The starting design is a 92-residue helical minibinder that rests mainly through its third and fourth helices on the target, a DUF2267 domain-containing protein from Actinoplanes.

Target: MDIADLLAGVQRGARLPGHRESLRVVSGVTGALADVLPSRASELLTPHLPAEVRSRLHGRVRTETPATCRGFLDRITTILYVDEPDNAFLARVVLGQLNTALRVLSPAAFAHLVAPDLRPLLRSGRPAVARTPARSPLLTAQVRVPTVTPAPRTQVA

Starting design: MRRLSEEERRRRAEEEARREIEELARRVVGPEFERRLRELGAETVDDYLEVIFDLYVERAEREGLDPLDWLERLLRQLQIIMPRAYLYAGRR

Binder Leu49, Phe53, Leu71 and Leu75 cover a nonpolar patch formed by target Val104, Leu105, Ala109 and Phe110. Binder Asp54 forms a salt bridge with target Arg123, as do binder Asp69 and Glu72 with target Arg40. All structures and binding effects here are predicted rather than measured. Below, residues belong to the binder unless marked as the target's.

Problem: What follows from p.Leu49Tyr in helix 3 with p.Tyr88Phe in helix 5?

Solution: The pair is predicted to be strongly deleterious. Originally, Leu49 touches target Val104 and Tyr88 touches target His48. The variant cannot be placed reliably, so contacts cannot show whether the added bulk or the lost hydroxyl matters.

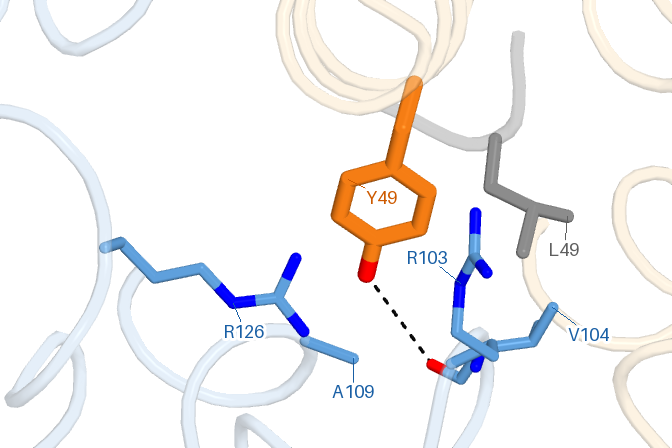
Mutation p.Leu49Tyr near target Val104 and Ala109, with the old side chain gray, the new one orange and target residues blue. Throughout, dashed lines are the polar contacts of just the one model drawn; the description keeps to bonds found in a majority of the models.

Problem: How does p.Leu71Arg in helix 4 fare with p.Arg91Leu in the tail?

Solution: The variant is far inferior to the start, and its position on the target is uncertain. Leu71 lies against target Phe110, whereas Arg91 only grazes target Met1, so charge entering the nonpolar patch is the likelier cause.

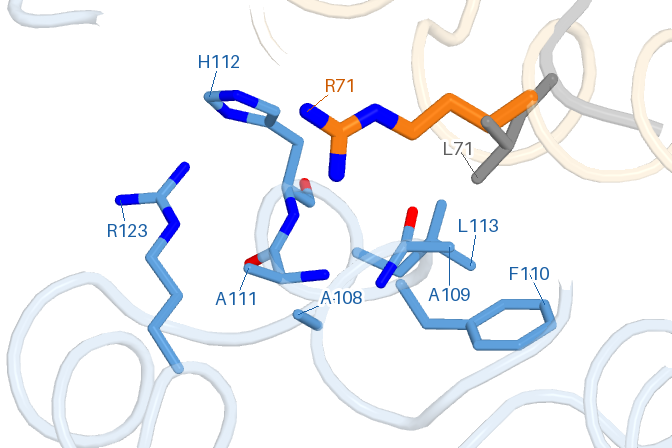
Mutation p.Leu71Arg, overlaid on the earlier pose, near target Phe110 and Leu113.

Problem: What about p.Leu40Arg in helix 2 and p.Leu68Pro in helix 4?

Solution: They are predicted to destabilize the complex greatly, leaving no dependable pose. In the start, Leu40 meets target Val129 and Ala130, and Leu68 meets target Arg40 and Ala41. Arginine may suit the first site poorly, while proline may distort the helix.

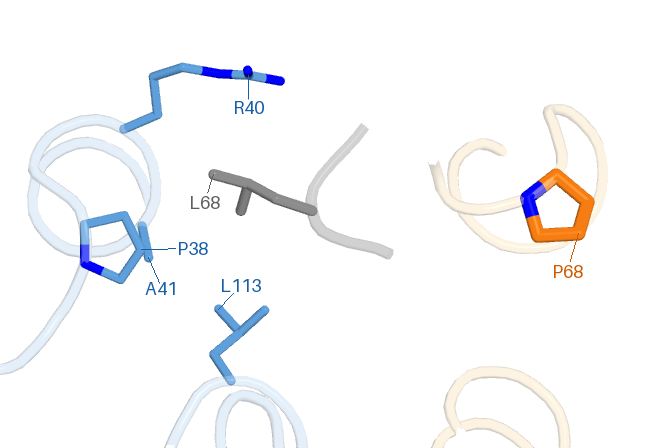
Mutation p.Leu68Pro, overlaid on the earlier pose, near target Arg40 and Ala41.

Problem: What happens with p.Val57Ala in helix 3 and p.Leu68Ile?

Solution: This variant is far superior by the score and becomes the best design so far, carrying both mutations forward. Ala57 still touches target His112, while Ile68 keeps target Arg40 and trades target Ala41 for Pro38 and Leu113. The binder shifts, bringing Glu50 against target Arg123. A smaller side chain and different branching may improve the fit, though their effects cannot be separated.

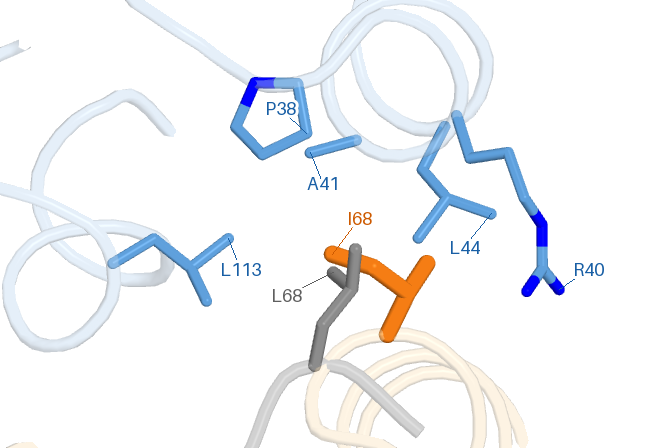
Mutation p.Leu68Ile among target Pro38, Arg40 and Leu113.

Problem: How does p.Phe53Arg in helix 3 combine with the reversal p.Ile68Leu?

Solution: The combination is predicted to be deleterious. Arg53 keeps the contact with target Ala109 but approaches target Arg126, which may repel it. In the altered pose, Leu68 exchanges target Pro38 for Ala41. New polar bonds from Asp46 and Tyr86 to target Arg103 do not compensate.

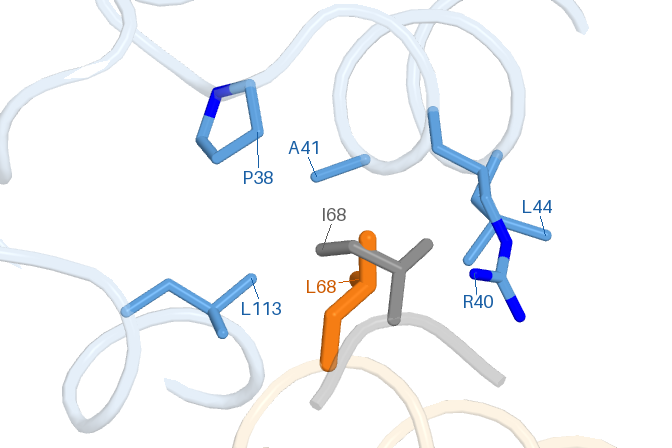
Mutation p.Ile68Leu beside target Pro38, Arg40 and Ala41.

Problem: What is the effect of p.Gln79Arg in helix 4 with p.Arg91Ala?

Solution: The variant is inferior to the best design so far. Residue 79 leaves target Leu105 to hydrogen-bond with target His48, and Ala91 retains little of arginine's contact with target Met1. Lost packing may outweigh the polar gains, which include an Asp46 salt bridge to target Arg103.

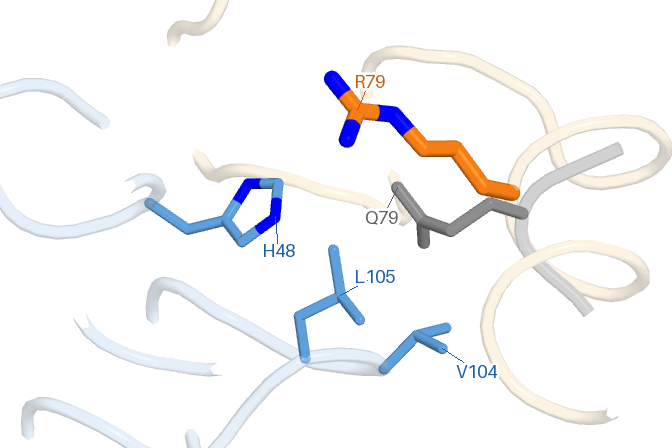
Mutation p.Gln79Arg with target His48 and Leu105.

Problem: What comes of p.Glu50Tyr in helix 3 and p.Glu72Val in helix 4?

Solution: They are predicted to destabilize the complex. As the binder moves, Tyr50 rests on target Arg123 and Val129, and Val72 retains target Leu44. The probable cost is the loss of salt bridges, from Glu50 to target Arg123 and Arg131 and from Glu72 to target Arg40.

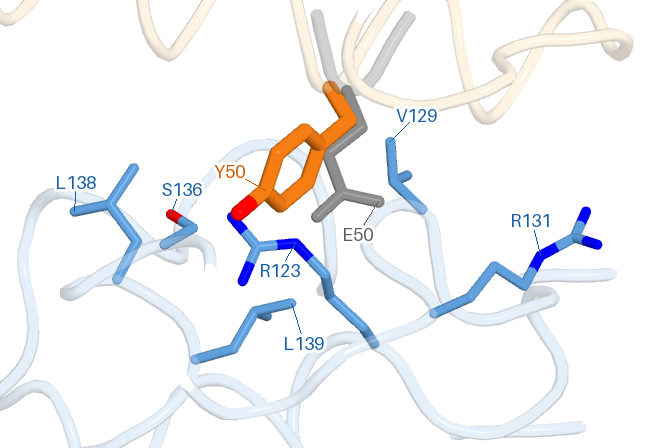
Mutation p.Glu50Tyr near target Arg123, Val129 and Arg131.

Problem: How does p.Asp66Trp, in the loop before helix 4, fare with p.Ile68Glu?

Solution: The variant is far inferior, with no trustworthy placement. It removes the Asp66 salt bridge to target Arg40 and puts a charge where isoleucine meets nonpolar target Pro38 and Leu113. Either change could be responsible.

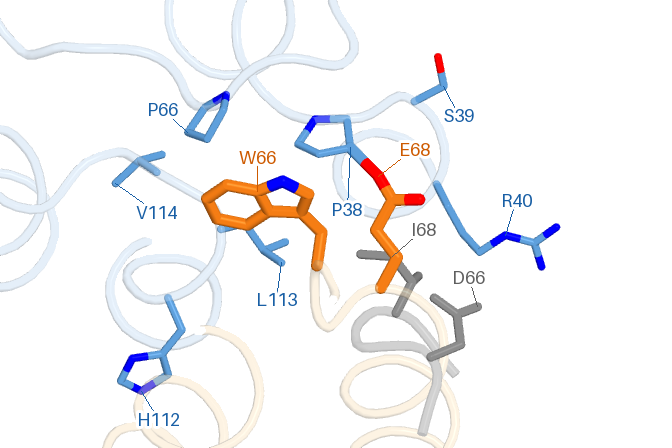
Mutations p.Ile68Glu and p.Asp66Trp near target Pro38, Arg40 and Leu113.

Problem: What do p.Asp46Glu and p.Phe53Leu, both in helix 3, do?

Solution: They are predicted to be beneficial, and both join the best design so far. Glu46 still lies against target Arg126, although without aspartate's salt bridge, and Leu53 keeps target Ala109. Leucine may fit this nonpolar spot more easily than a rigid ring, but the contacts do not explain the gain.

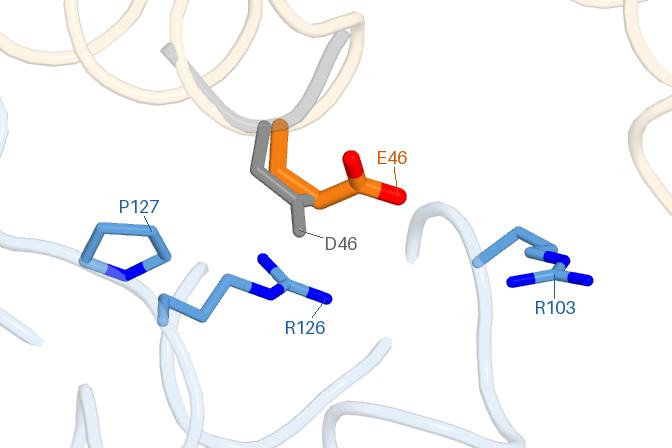
Mutation p.Asp46Glu beside target Arg103 and Arg126.

Problem: What follows from p.Glu39Asp in helix 2 with p.Asp69Tyr in helix 4?

Solution: The result is inferior by the score. Neither acid at 39 steadily touches the target, while Tyr69 merely brushes target Arg40, aspartate's salt-bridge partner. Losing that pairing probably matters, even though a shift brings Leu71 onto target His112.

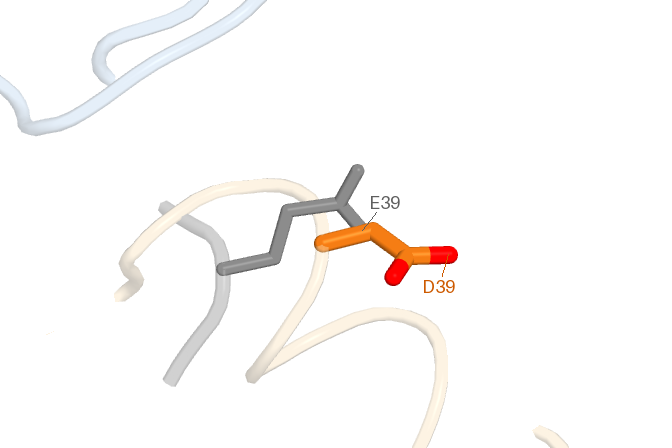
Mutation p.Glu39Asp, with no target residue near enough to draw.

Problem: What about p.Glu46Tyr with p.Leu71Ser?

Solution: A large destabilization is predicted. Tyr46 keeps target Arg126 and hydrogen-bonds to target Arg103, while Ser71 bonds to target His112 but leaves target Phe110. The binder resettles with some new packing, but Asp66 and Ile68 lose target Arg40, and Leu78 loses target Val104. Hydrogen bonds seem a poor substitute for leucine's nonpolar bulk.

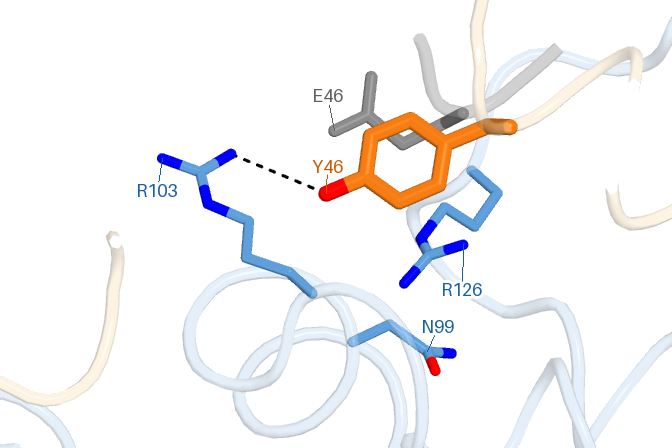
Mutation p.Glu46Tyr with target Arg103 and Arg126.

Problem: How do two aromatic mutations, p.Asp69Trp and p.Arg91Phe, fare?

Solution: Together they are predicted to be deleterious. Phe91 extends the tail's contact from target Met1 to target Asp2, Pro50 and Leu102. However, the pose changes, and residues 66 and 69 both lose their salt bridges to target Arg40, plausibly the greater effect. Target Arg103 gains a bridge to Glu46 but loses its backbone hydrogen bond with Tyr86.

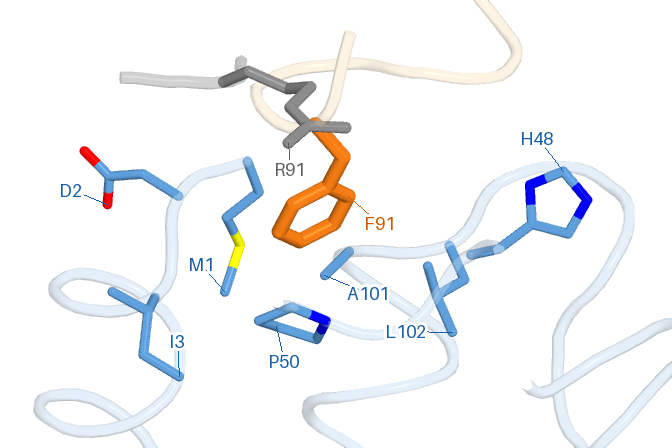
Mutation p.Arg91Phe near target Met1, Pro50 and Leu102, with the old binder overlaid on the new pose.

Problem: What happens when the reversal p.Glu46Asp accompanies p.Leu53Arg?

Solution: The variant is far inferior to the best design so far. Asp46 pairs with target Arg103, which loses its hydrogen bond with Tyr86. Arg53 retains target Ala109 but again sits near target Arg126, consistent with repulsion in both variants that carry it.

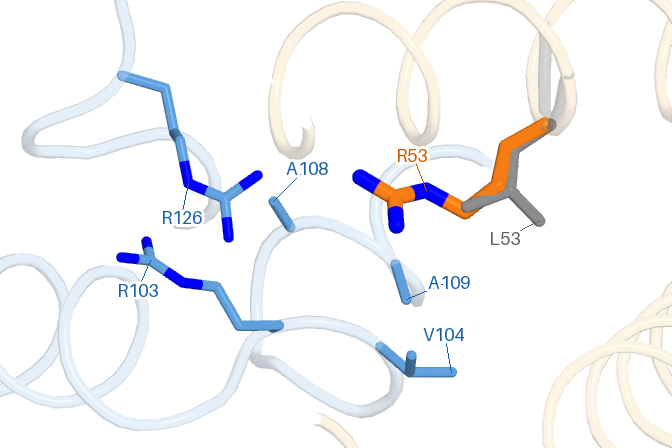
Mutation p.Leu53Arg near target Ala109 and Arg126, with the old binder overlaid on the new pose.

Problem: How does p.Glu50Tyr behave alongside p.Arg91Val?

Solution: The pair is predicted to be strongly deleterious. Residue 50 gives up its salt bridge to target Arg123 and lies on target Arg126, while residue 91 releases target Met1. With the binder displaced, Glu46, Leu71 and Leu75 lose target Arg126, Leu113 and Phe110, respectively. Glu50 may help hold the helices in register.

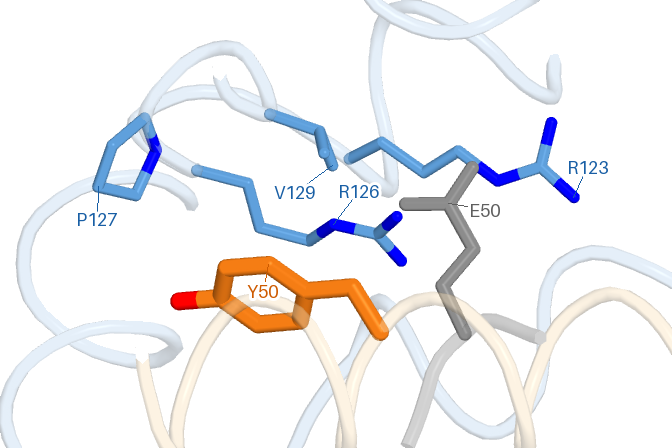
Mutation p.Glu50Tyr beside target Arg123 and Arg126.

Problem: What is the effect of p.Glu43Arg, in the loop before helix 3, with p.Gln79Leu?

Solution: They are predicted to stabilize the complex, and both are carried forward. Leu79 touches target Val104 and Leu105 as glutamine does, but plausibly matches their nonpolar surface better. The gain comes despite Asp66 losing its bridge to target Arg40. Residue 43 makes no lasting contact in either form, yet its contribution cannot be excluded.

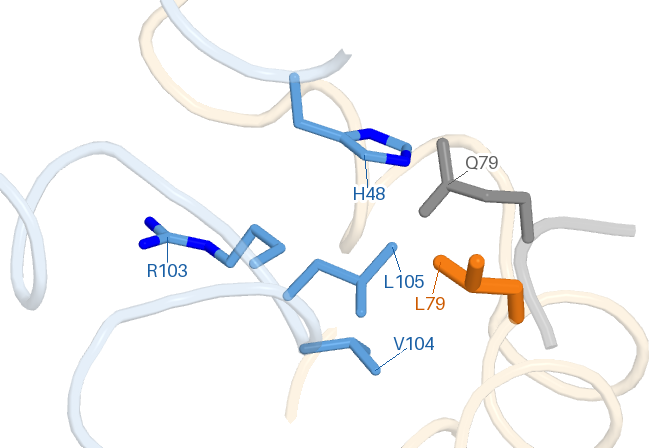
Mutation p.Gln79Leu with target Val104 and Leu105.

Problem: What comes of p.Leu49Met and p.Asp54Ile in helix 3?

Solution: This variant is far inferior by the score. Met49 preserves the contact with target Val104, but Ile54 can make neither aspartate's hydrogen bond to target His112 nor its salt bridge to target Arg123. That loss probably dominates, although Asp66 regains target Arg40.

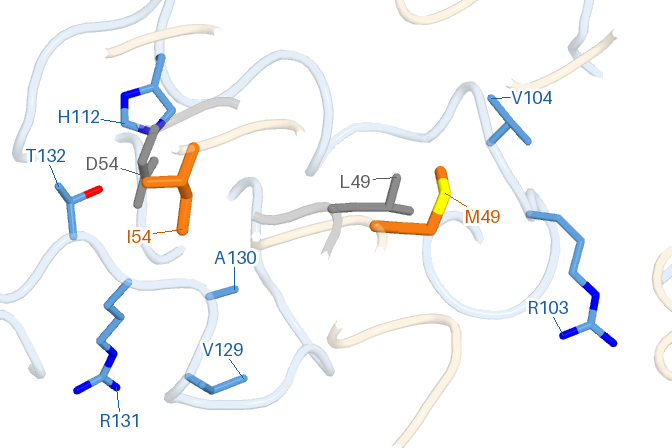
Mutations p.Asp54Ile and p.Leu49Met near target His112 and Val104.

Problem: What about p.Glu61Ala in helix 3 and p.Met82Leu in the loop after helix 4?

Solution: They are predicted to be deleterious. Before and after, residue 61 has no stable target partner and residue 82 only skims target Val104, so the contacts offer no explanation.

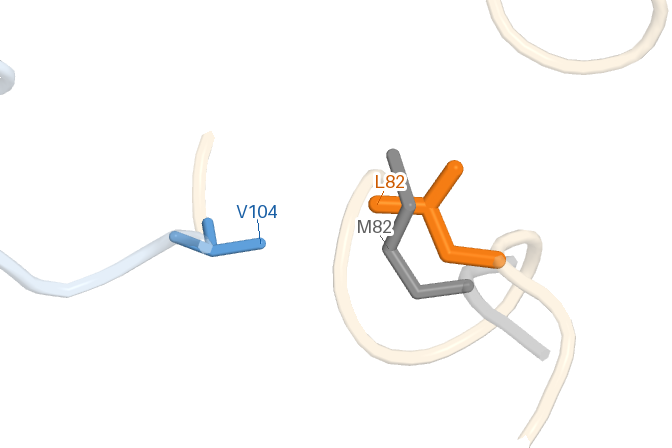
Mutation p.Met82Leu beside target Val104.

Problem: How do p.Leu40Gln and p.Ile68Tyr fare?

Solution: The variant is inferior to the best design so far. Gln40 keeps target Val129 and hydrogen-bonds to the backbone of target Ala130. Tyr68 bonds to the backbone of target Arg40 and swaps target Pro38 for Ala41, while Glu50 gains a bridge to target Arg131. These bonds may not repay the cost of stripping water from polar groups.

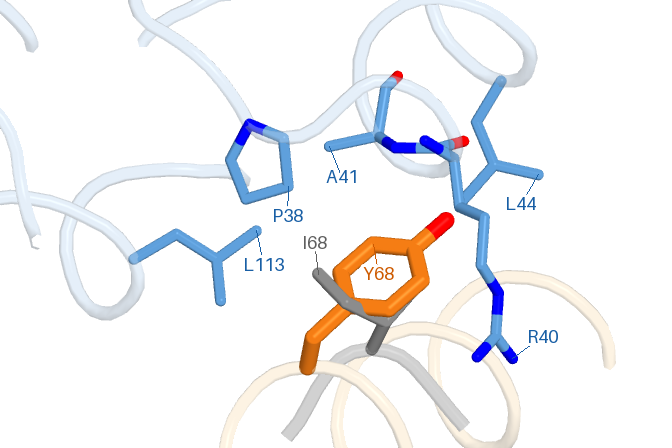
Mutation p.Ile68Tyr among target Pro38, Arg40 and Ala41.

The best design overall carries p.Glu43Arg, p.Asp46Glu, p.Phe53Leu, p.Val57Ala, p.Leu68Ile and p.Gln79Leu. It is far superior to the start by the score, and its interface is predicted with confidence.

Final design: MRRLSEEERRRRAEEEARREIEELARRVVGPEFERRLRELGARTVEDYLEVILDLYAERAEREGLDPIDWLERLLRQLLIIMPRAYLYAGRR

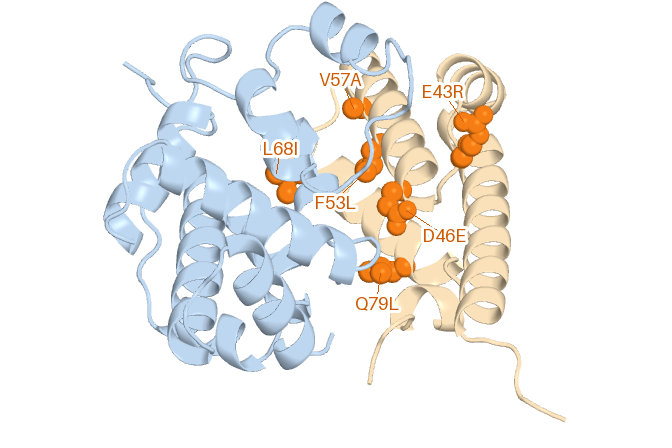
The final complex, with the target pale blue, the binder pale orange and side chains that differ from the start as orange spheres.

Against this target, the predictions favor an aliphatic center flanked by acids. Leucines at 49, 53, 71, 75 and 79 cover target Val104, Leu105, Ala109, Phe110 and Leu113. Around them, Ile68 meets target Pro38, a small Ala57 meets target His112, and Leu40 meets target Val129. Glu50 and Asp54 pair with target Arg123, Asp69 and Glu72 pair with target Arg40, and Glu46 rests on target Arg126.

Because the mutations come in pairs, each individual preference is an inference. With that caution, the predictions favor keeping the acids at 50, 54, 69 and 72, and avoiding arginine at 53, polar or charged side chains at 40 and 71, and proline, glutamate or tyrosine at 68. They also favor preserving nonpolar packing over trading it for extra hydrogen bonds.